# Nanobody interface review: a conserved protein from Sulfolobus acidocaldarius

The target is a conserved protein from Sulfolobus acidocaldarius.

Target sequence: MSGSLVLDSGVLLSFVEGKYKGIFNKIKGGEIRPIVSSLSLVETYYITCRALGVEKAEEVVSHLISSGLFRVVGVNRKVISEAGKCKCKYPISLTDCTTIATAKVKNTRALSREEKELKELNIPEVILIHE

Starting nanobody sequence: EVQLVESGGGLVQPGGSLTLSCAASGFFNFLFNLAWYRQAPGKKRELVAGITSNGRTDYMDSVKGRFTISRDNAKNSVYLQMNSLRAEDTAVYYCAARLDLMGKRTEYWGQGTLVTVSS

Predicted structure:
Amino acid sequence: MSGSLVLDSGVLLSFVEGKYKGIFNKIKGGEIRPIVSSLSLVETYYITCRALGVEKAEEVVSHLISSGLFRVVGVNRKVISEAGKCKCKYPISLTDCTTIATAKVKNTRALSREEKELKELNIPEVILIHE
Amino acid sequence: EVQLVESGGGLVQPGGSLTLSCAASGFFNFLFNLAWYRQAPGKKRELVAGITSNGRTDYMDSVKGRFTISRDNAKNSVYLQMNSLRAEDTAVYYCAARLDLMGKRTEYWGQGTLVTVSS
Repeated sequence: MSGSLVLDSGVLLSFVEGKYKGIFNKIKGGEIRPIVSSLSLVETYYITCRALGVEKAEEVVSHLISSGLFRVVGVNRKVISEAGKCKCKYPISLTDCTTIATAKVKNTRALSREEKELKELNIPEVILIHE
Repeated sequence: EVQLVESGGGLVQPGGSLTLSCAASGFFNFLFNLAWYRQAPGKKRELVAGITSNGRTDYMDSVKGRFTISRDNAKNSVYLQMNSLRAEDTAVYYCAARLDLMGKRTEYWGQGTLVTVSS
């Protein structure tokens, strides 16, 4: 697994938990060049906030940004169109569709944790990873 | 992935002192609650001392006033200062890291360091 890949909040939170060491080491070594939608950072923030409070959520997001390891991208006009089409096509969350749309616009794929719902949909832009 | 490596164990006489250290690896170590556990032969593992990510400490009753837990996030380390040691403190001491996130508990454990309190 190498090159540019889009990460969703589930993968980011797994890194917070210390999981997926192999993937994280490839990111630190430059073999994987991760892209993150700003919406995935919002989701990372609120999930952390609910569990650990606002101060810890701010620290997590600040560490992700200041590390320089993750390229953060916004929801531009191309992503809007692709995320909307994704929501029309798949019964998945808006944040999942924004991640998939970002991958499509950037001509790459998105890493997501293996979930039964995503596995059954066979979304071409998605690579499912096991714990 | 968080890896924990304990050090500082050894043989000490009753009434003596010993400092245990635990070096943690990992990008988000500052989020984890850290603790020292111990296990004597034939006994269950028991919590000795804990320190939260916010710096709050807690101790089992038998070690209060004798043991002090501390952490240094800049060095990614947790320490257990053990004073006034007794024979019943003899055990393998384990460093542990815990994070409760997304409705689940993630735990990491070190390999342990032996403390023997004997004349």

All structures here are computer models, and the effects on binding are predicted from them rather than measured.

## CDR3 and the surface around target E17

The first variant is F30W+L99F+Y108G. In the starting binder, F30 in CDR1 rests against target E59 and H63, and L99 in CDR3 touches target V16, E17 and L52. Binder Y108, also in CDR3, hydrogen bonds to the backbone of target E17 and G18 and lies against G18.

The combination is predicted to be severely damaging, and the starting design remains the running best. No reliable bound arrangement emerges. Enlarging two side chains may crowd the interface, while glycine removes the tyrosine's hydrogen bonds, but these effects cannot be separated.

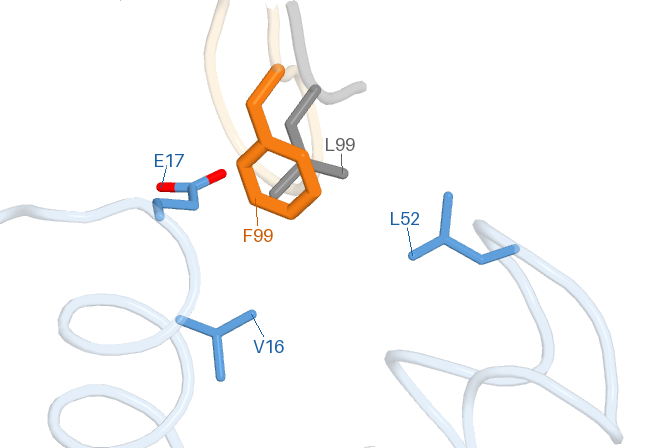
Binder L99F beside target V16, E17 and L52, with the old side chain in gray, the new one in orange and target residues in blue. Here and below, any dashes link polar atoms that lie close in one sampled model; only those that persist from model to model count as bonds in the text.

M102H replaces a CDR3 methionine that lies against target L13 and E17. It is predicted to diminish binding relative to the starting design and is not kept. The histidine touches target I47 instead, and binder K104 loses its salt bridge with target E17. A flexible, nonpolar chain probably fits beside L13 better than a rigid, polar ring.

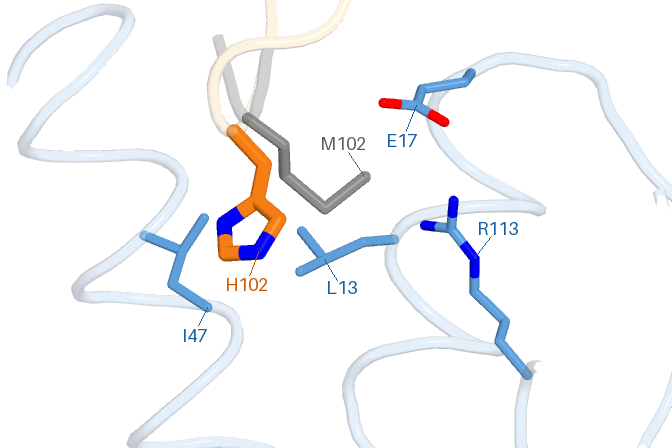
Binder M102H with target L13, E17, I47 and R113.

L99K puts a positive charge where the binder's leucine meets target V16, E17 and L52. The result is computed to be highly unfavorable, and the starting design stands. This variant cannot be placed on the target with confidence. Lysine might seem a natural partner for E17, but its other neighbors would be hydrophobic, and the cost of stripping water from its charge likely outweighs any attraction.

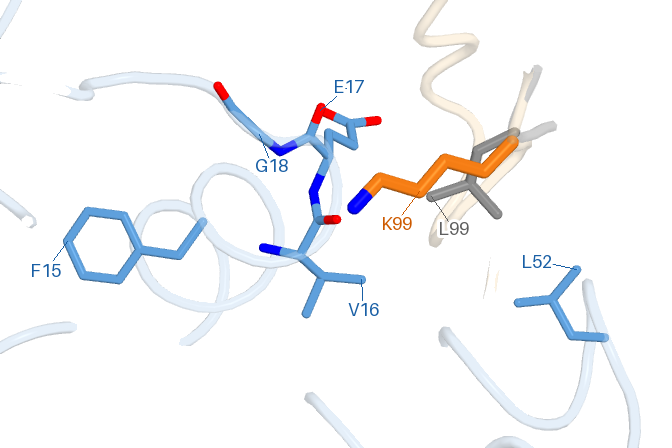
The L99K variant laid onto the starting design's pose, with target F15, V16, E17, G18 and L52.

K104R exchanges one positive CDR3 side chain for another. The binder's lysine forms salt bridges with target E17 and E131, close to the like charges of target K19 and R113. This substitution is predicted to boost binding, and the variant becomes the running best.

The arginine keeps the bridge to target E17, adds a hydrogen bond to target S14 and leans against target K19. Binder T106 also comes into contact with E17. The E131 bridge is absent from this model, and the like charges remain nearby. The gain plausibly comes from arginine's broad guanidinium group, which can donate hydrogen bonds in several directions.

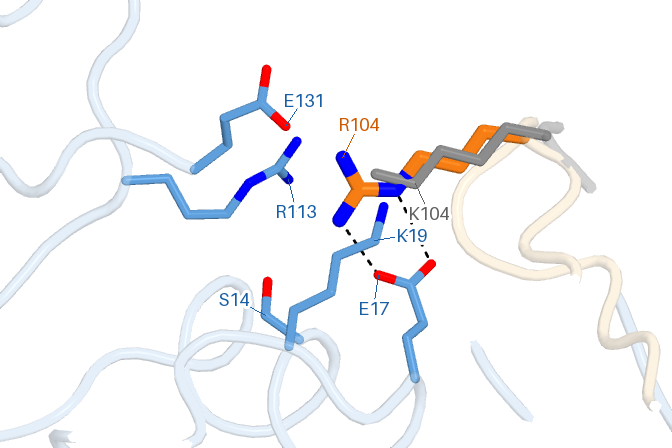
Binder K104R among target S14, E17, K19, R113 and E131.

## Nonpolar contacts near target V16

With K104R carried forward, F28L+L101G shrinks two hydrophobic side chains. Binder F28 in CDR1 nestles among target F15, V16, H63 and L64, while L101 in CDR3 touches target V16 and E17. The pair is predicted to be strongly deleterious and is dropped. No dependable complex is obtained. Lost nonpolar surface around V16 is a likely cause, and glycine may also loosen CDR3.

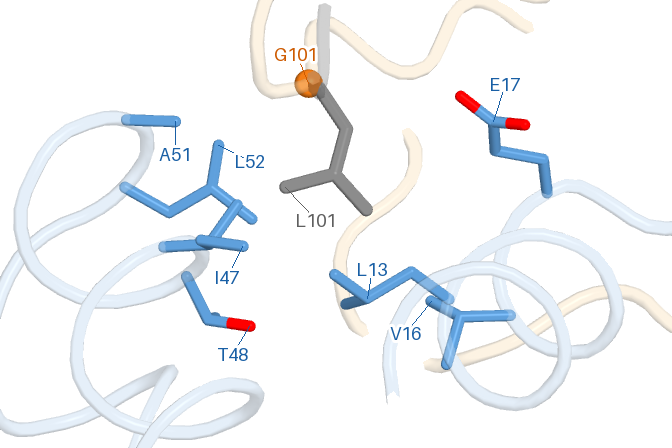
Binder L101G, with the variant overlaid on the earlier pose beside target L13, V16, E17, I47, T48, A51 and L52.

F28R+L101K gives the same two binder positions, both in contact with target V16, long positive side chains. Compared with the running best, it is predicted to diminish binding sharply, so F28 and L101 stay. The binder's placement is again uncertain. Together with the previous variant, this suggests that the patch needs nonpolar bulk rather than length alone, although neither position is tested by itself.

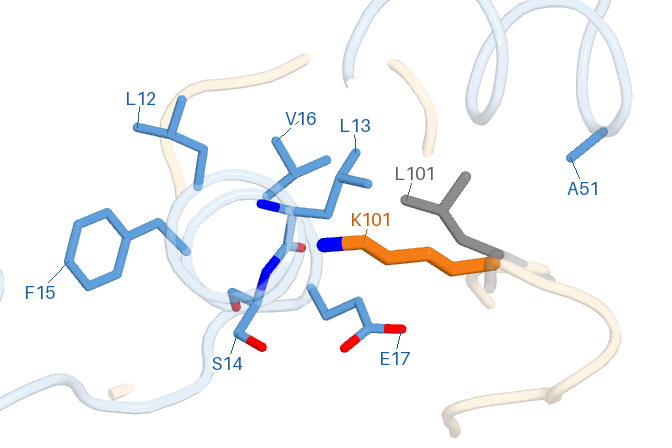
Binder L101K, with the variant laid onto the earlier pose near target L12, L13, S14, F15, V16, E17 and A51.

L101N+T106N introduces two amides into CDR3, where binder L101 meets target V16 and E17 and binder T106 meets target E17 and K19. This variant is computed to be very unfavorable and is set aside, with no trustworthy pose to inspect. Every replacement of L101 removes its hydrophobic character, which may be the shared problem, but each comes with a second substitution that could be responsible.

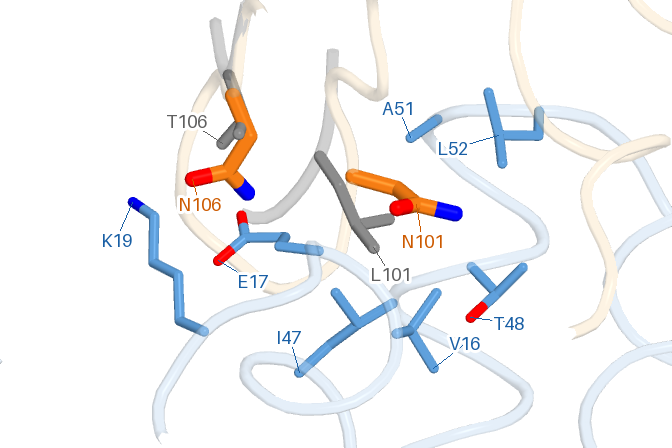
The L101N+T106N variant superimposed on the earlier pose, with target V16, E17, K19, I47, T48, A51 and L52.

## The CDR3 flank beside target E17 and K19

T106Y places an aromatic ring where the binder's small threonine touches target E17 and K19. On its own, it is predicted to be highly damaging, leaving the running best unchanged. The modelling settles on no convincing complex. One possibility is that there is too little room here for tyrosine.

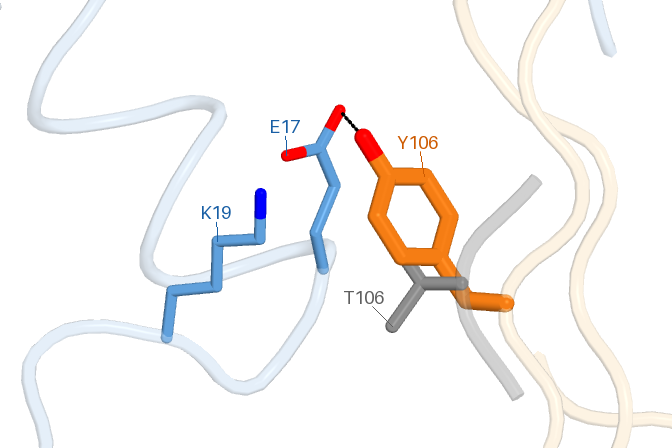
Binder T106Y next to target E17 and K19.

R104Y+Y108A changes two polar partners of target E17. Binder R104 forms a salt bridge with its side chain and also contacts target S14 and K19, while binder Y108 hydrogen bonds to its backbone. The substitutions are predicted to diminish binding greatly and are not adopted. No clear binding mode results. Tyrosine cannot supply the salt bridge, nor alanine a side-chain hydrogen bond, so CDR3 probably loses much of its hold on E17.

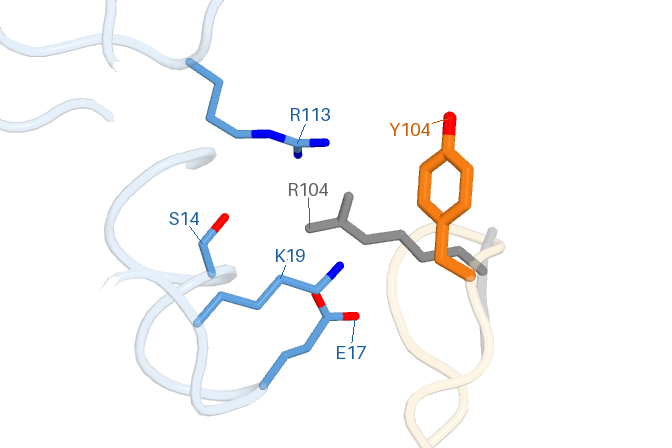
Binder R104Y with target S14, E17, K19 and R113.

T106I keeps the branched shape of the binder threonine beside target E17 and K19, but removes its hydroxyl and adds a little bulk. It is computed to be unfavorable, and threonine is retained. Isoleucine still touches E17 but no longer K19, and binder R104 loses both its hydrogen bond to target S14 and its packing against K19. Threonine may therefore matter partly because it lets the nearby arginine sit well.

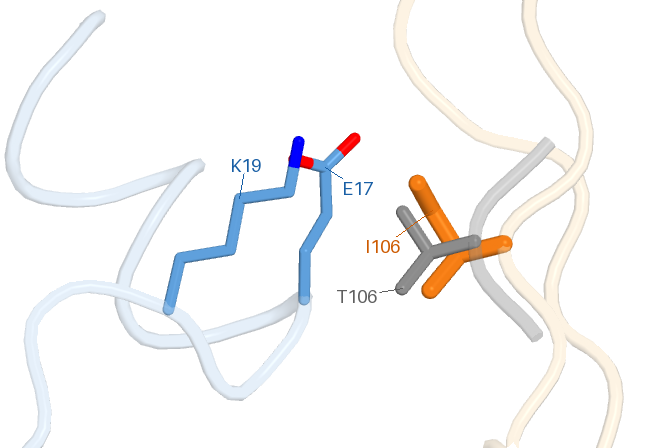
Binder T106I alongside target E17 and K19.

F28R+N54Y+R104Y spans all three binder loops. F28 occupies the patch around target V16 and H63, N54 in CDR2 only grazes target K56, and R104 bonds with target S14 and E17. The trio is predicted to be severely deleterious, so the K104R design remains the running best. Its bound geometry is unresolved. F28R and R104Y each appear in another strongly disfavored variant, so little can be inferred about N54Y.

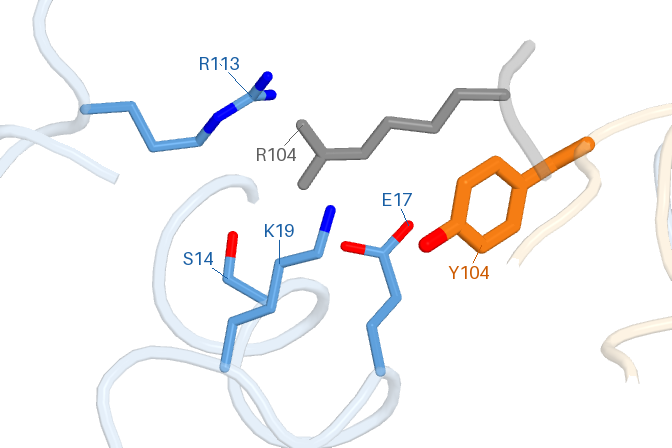
Binder R104Y, with the variant placed on the earlier pose among target S14, E17, K19 and R113.

## CDR1 and CDR2 near target K56

S53N lengthens a binder CDR2 residue whose backbone hydrogen bonds to target K56. The substitution is predicted to be neutral and is not carried forward. Asparagine preserves that bond and adds some packing against K56. A backbone bond need not depend on the side chain, which may explain the tolerance, and the extra contact brings no evident gain.

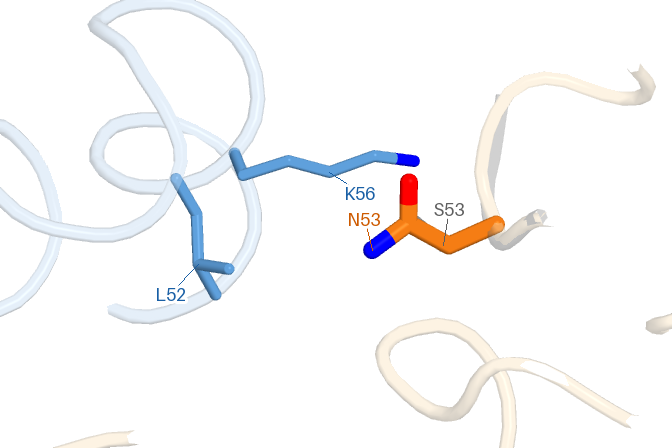
Binder S53N near target L52 and K56.

F30A+L99V trims two binder side chains: F30, which lies against target E59 and H63, and L99, which meets target V16, E17 and L52. The pair is predicted to be strongly advantageous, and both substitutions join K104R in the running best.

The backbone of binder A30 now hydrogen bonds to target K56, while V99 only brushes target E17 and L52. Elsewhere in the binder, the G26 backbone bonds to target K21, the F28 backbone pairs with that of target V16, and framework V2 touches target G18. In exchange, binder E1 loses its backbone bond to G18, and binder F27 loses its packing against target F24 and its backbone bond to target H63. Less bulk seems to let CDR1 settle into a position where its main chain engages the target, though neither substitution can be credited alone.

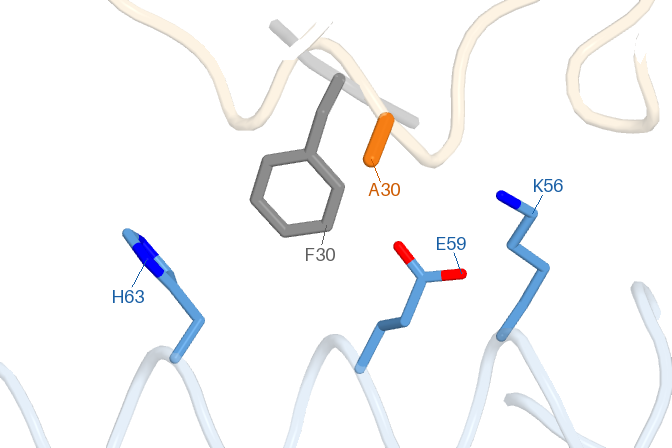
Binder F30A with target K56, E59 and H63.

N29F+L34M+S53Y alters two binder CDR1 residues that make no consistent target contact, along with the CDR2 serine whose backbone bonds to target K56. It is predicted to be beneficial, and all three substitutions enter the running best.

Binder Y53 lies against target L52 and K56 in place of that backbone bond, while F29 and M34 still lack steady contacts. The ring may cover nonpolar surface that serine and asparagine cannot reach. Indirect effects of the other two substitutions on loop shape are also possible.

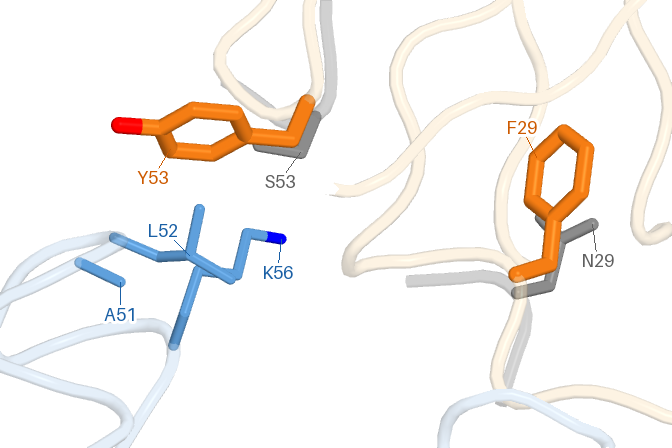
Binder S53Y and N29F, shown with target A51, L52 and K56.

## CDR1 along target V16 to K21

F32G removes the binder CDR1 ring that rests against target E17. It is computed to be strongly unfavorable, and F32 stays. No pose can be assigned with confidence. That contact alone hardly explains so large an effect; the ring may also support the loop's shape, which glycine would make more flexible.

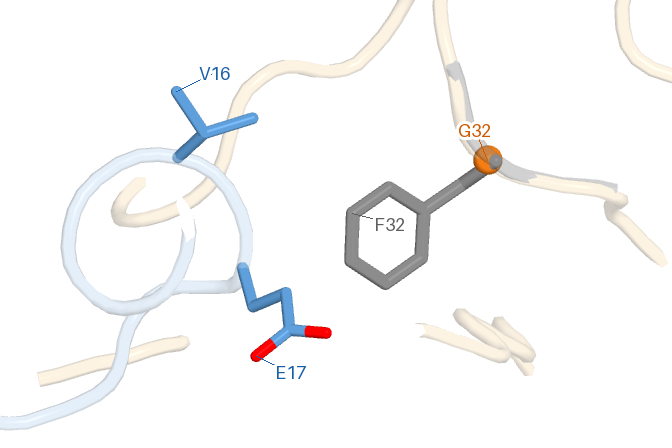
The F32G variant overlaid on the earlier pose, with target V16 and E17.

G26Q adds a side chain to the binder CDR1 glycine whose backbone bonds to target K21. This is predicted to be very damaging, and the running best is retained.

The glutamine hydrogen bonds to the backbone of target V16 instead. Binder F28 loses its own backbone bond to V16 and its contact with target E59, and binder A30 loses its bond to target K56. Binder F28 and V99 gain packing against target L64 and E17 respectively, but binder D100 now lies near the like charge of E17. Glutamine probably displaces CDR1, giving up backbone bonds that the new contacts do not make up for.

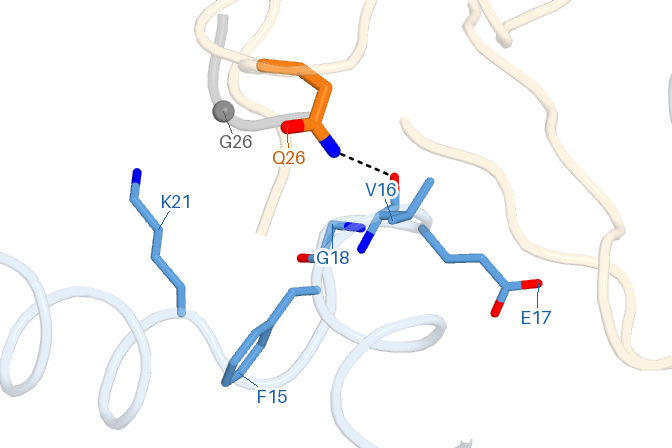
Binder G26Q beside target F15, V16, E17, G18 and K21.

## The whole interface

The best design overall is N29F+F30A+L34M+S53Y+L99V+K104R. It has a confidently modelled interface and is computed to be far more favorable than the starting nanobody.

Final sequence: EVQLVESGGGLVQPGGSLTLSCAASGFFFALFNMAWYRQAPGKKRELVAGITYNGRTDYMDSVKGRFTISRDNAKNSVYLQMNSLRAEDTAVYYCAARVDLMGRRTEYWGQGTLVTVSS

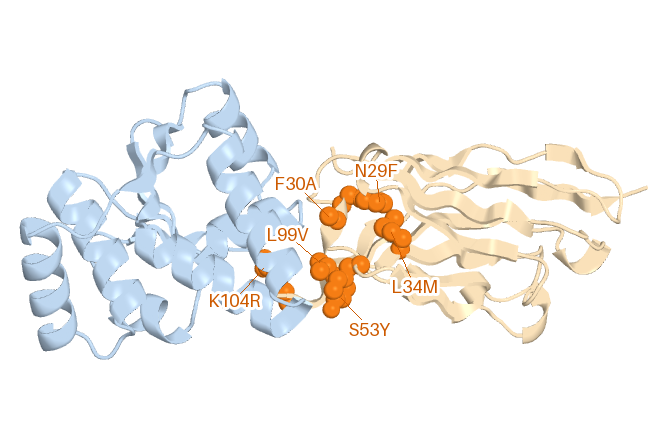
The whole final complex, with the target in pale blue, the binder in pale orange and side chains that differ from the start as orange spheres.

The predictions favor a binder that surrounds target E17. Arginine suits binder position 104, where in the final model it bridges to target E17 and E131 and hydrogen bonds to target S14. Binder Y108 bonds to the E17 backbone, aromatic F32 rests against that residue, and a small threonine at 106 fits beside target K19.

They also favor nonpolar cover from binder F28 and L31 around target V16 and V60, and from L101 and flexible M102 near target L13, though only M102 is tested alone. In CDR1, backbone hydrogen bonds from positions 26, 28 and 30 appear important. They accompany glycine at 26 and the smaller pair A30 and V99. Tyrosine at 53, against target L52 and K56, is favored in combination with F29 and M34.

The predictions argue against lysine at binder position 99, histidine at 102, bulkier residues at 106, glycine at 32 and glutamine at 26. On the weaker evidence of combined substitutions, they also discourage enlarging 30 and 99, putting smaller or polar residues at 28 and 101, and giving up R104 or Y108.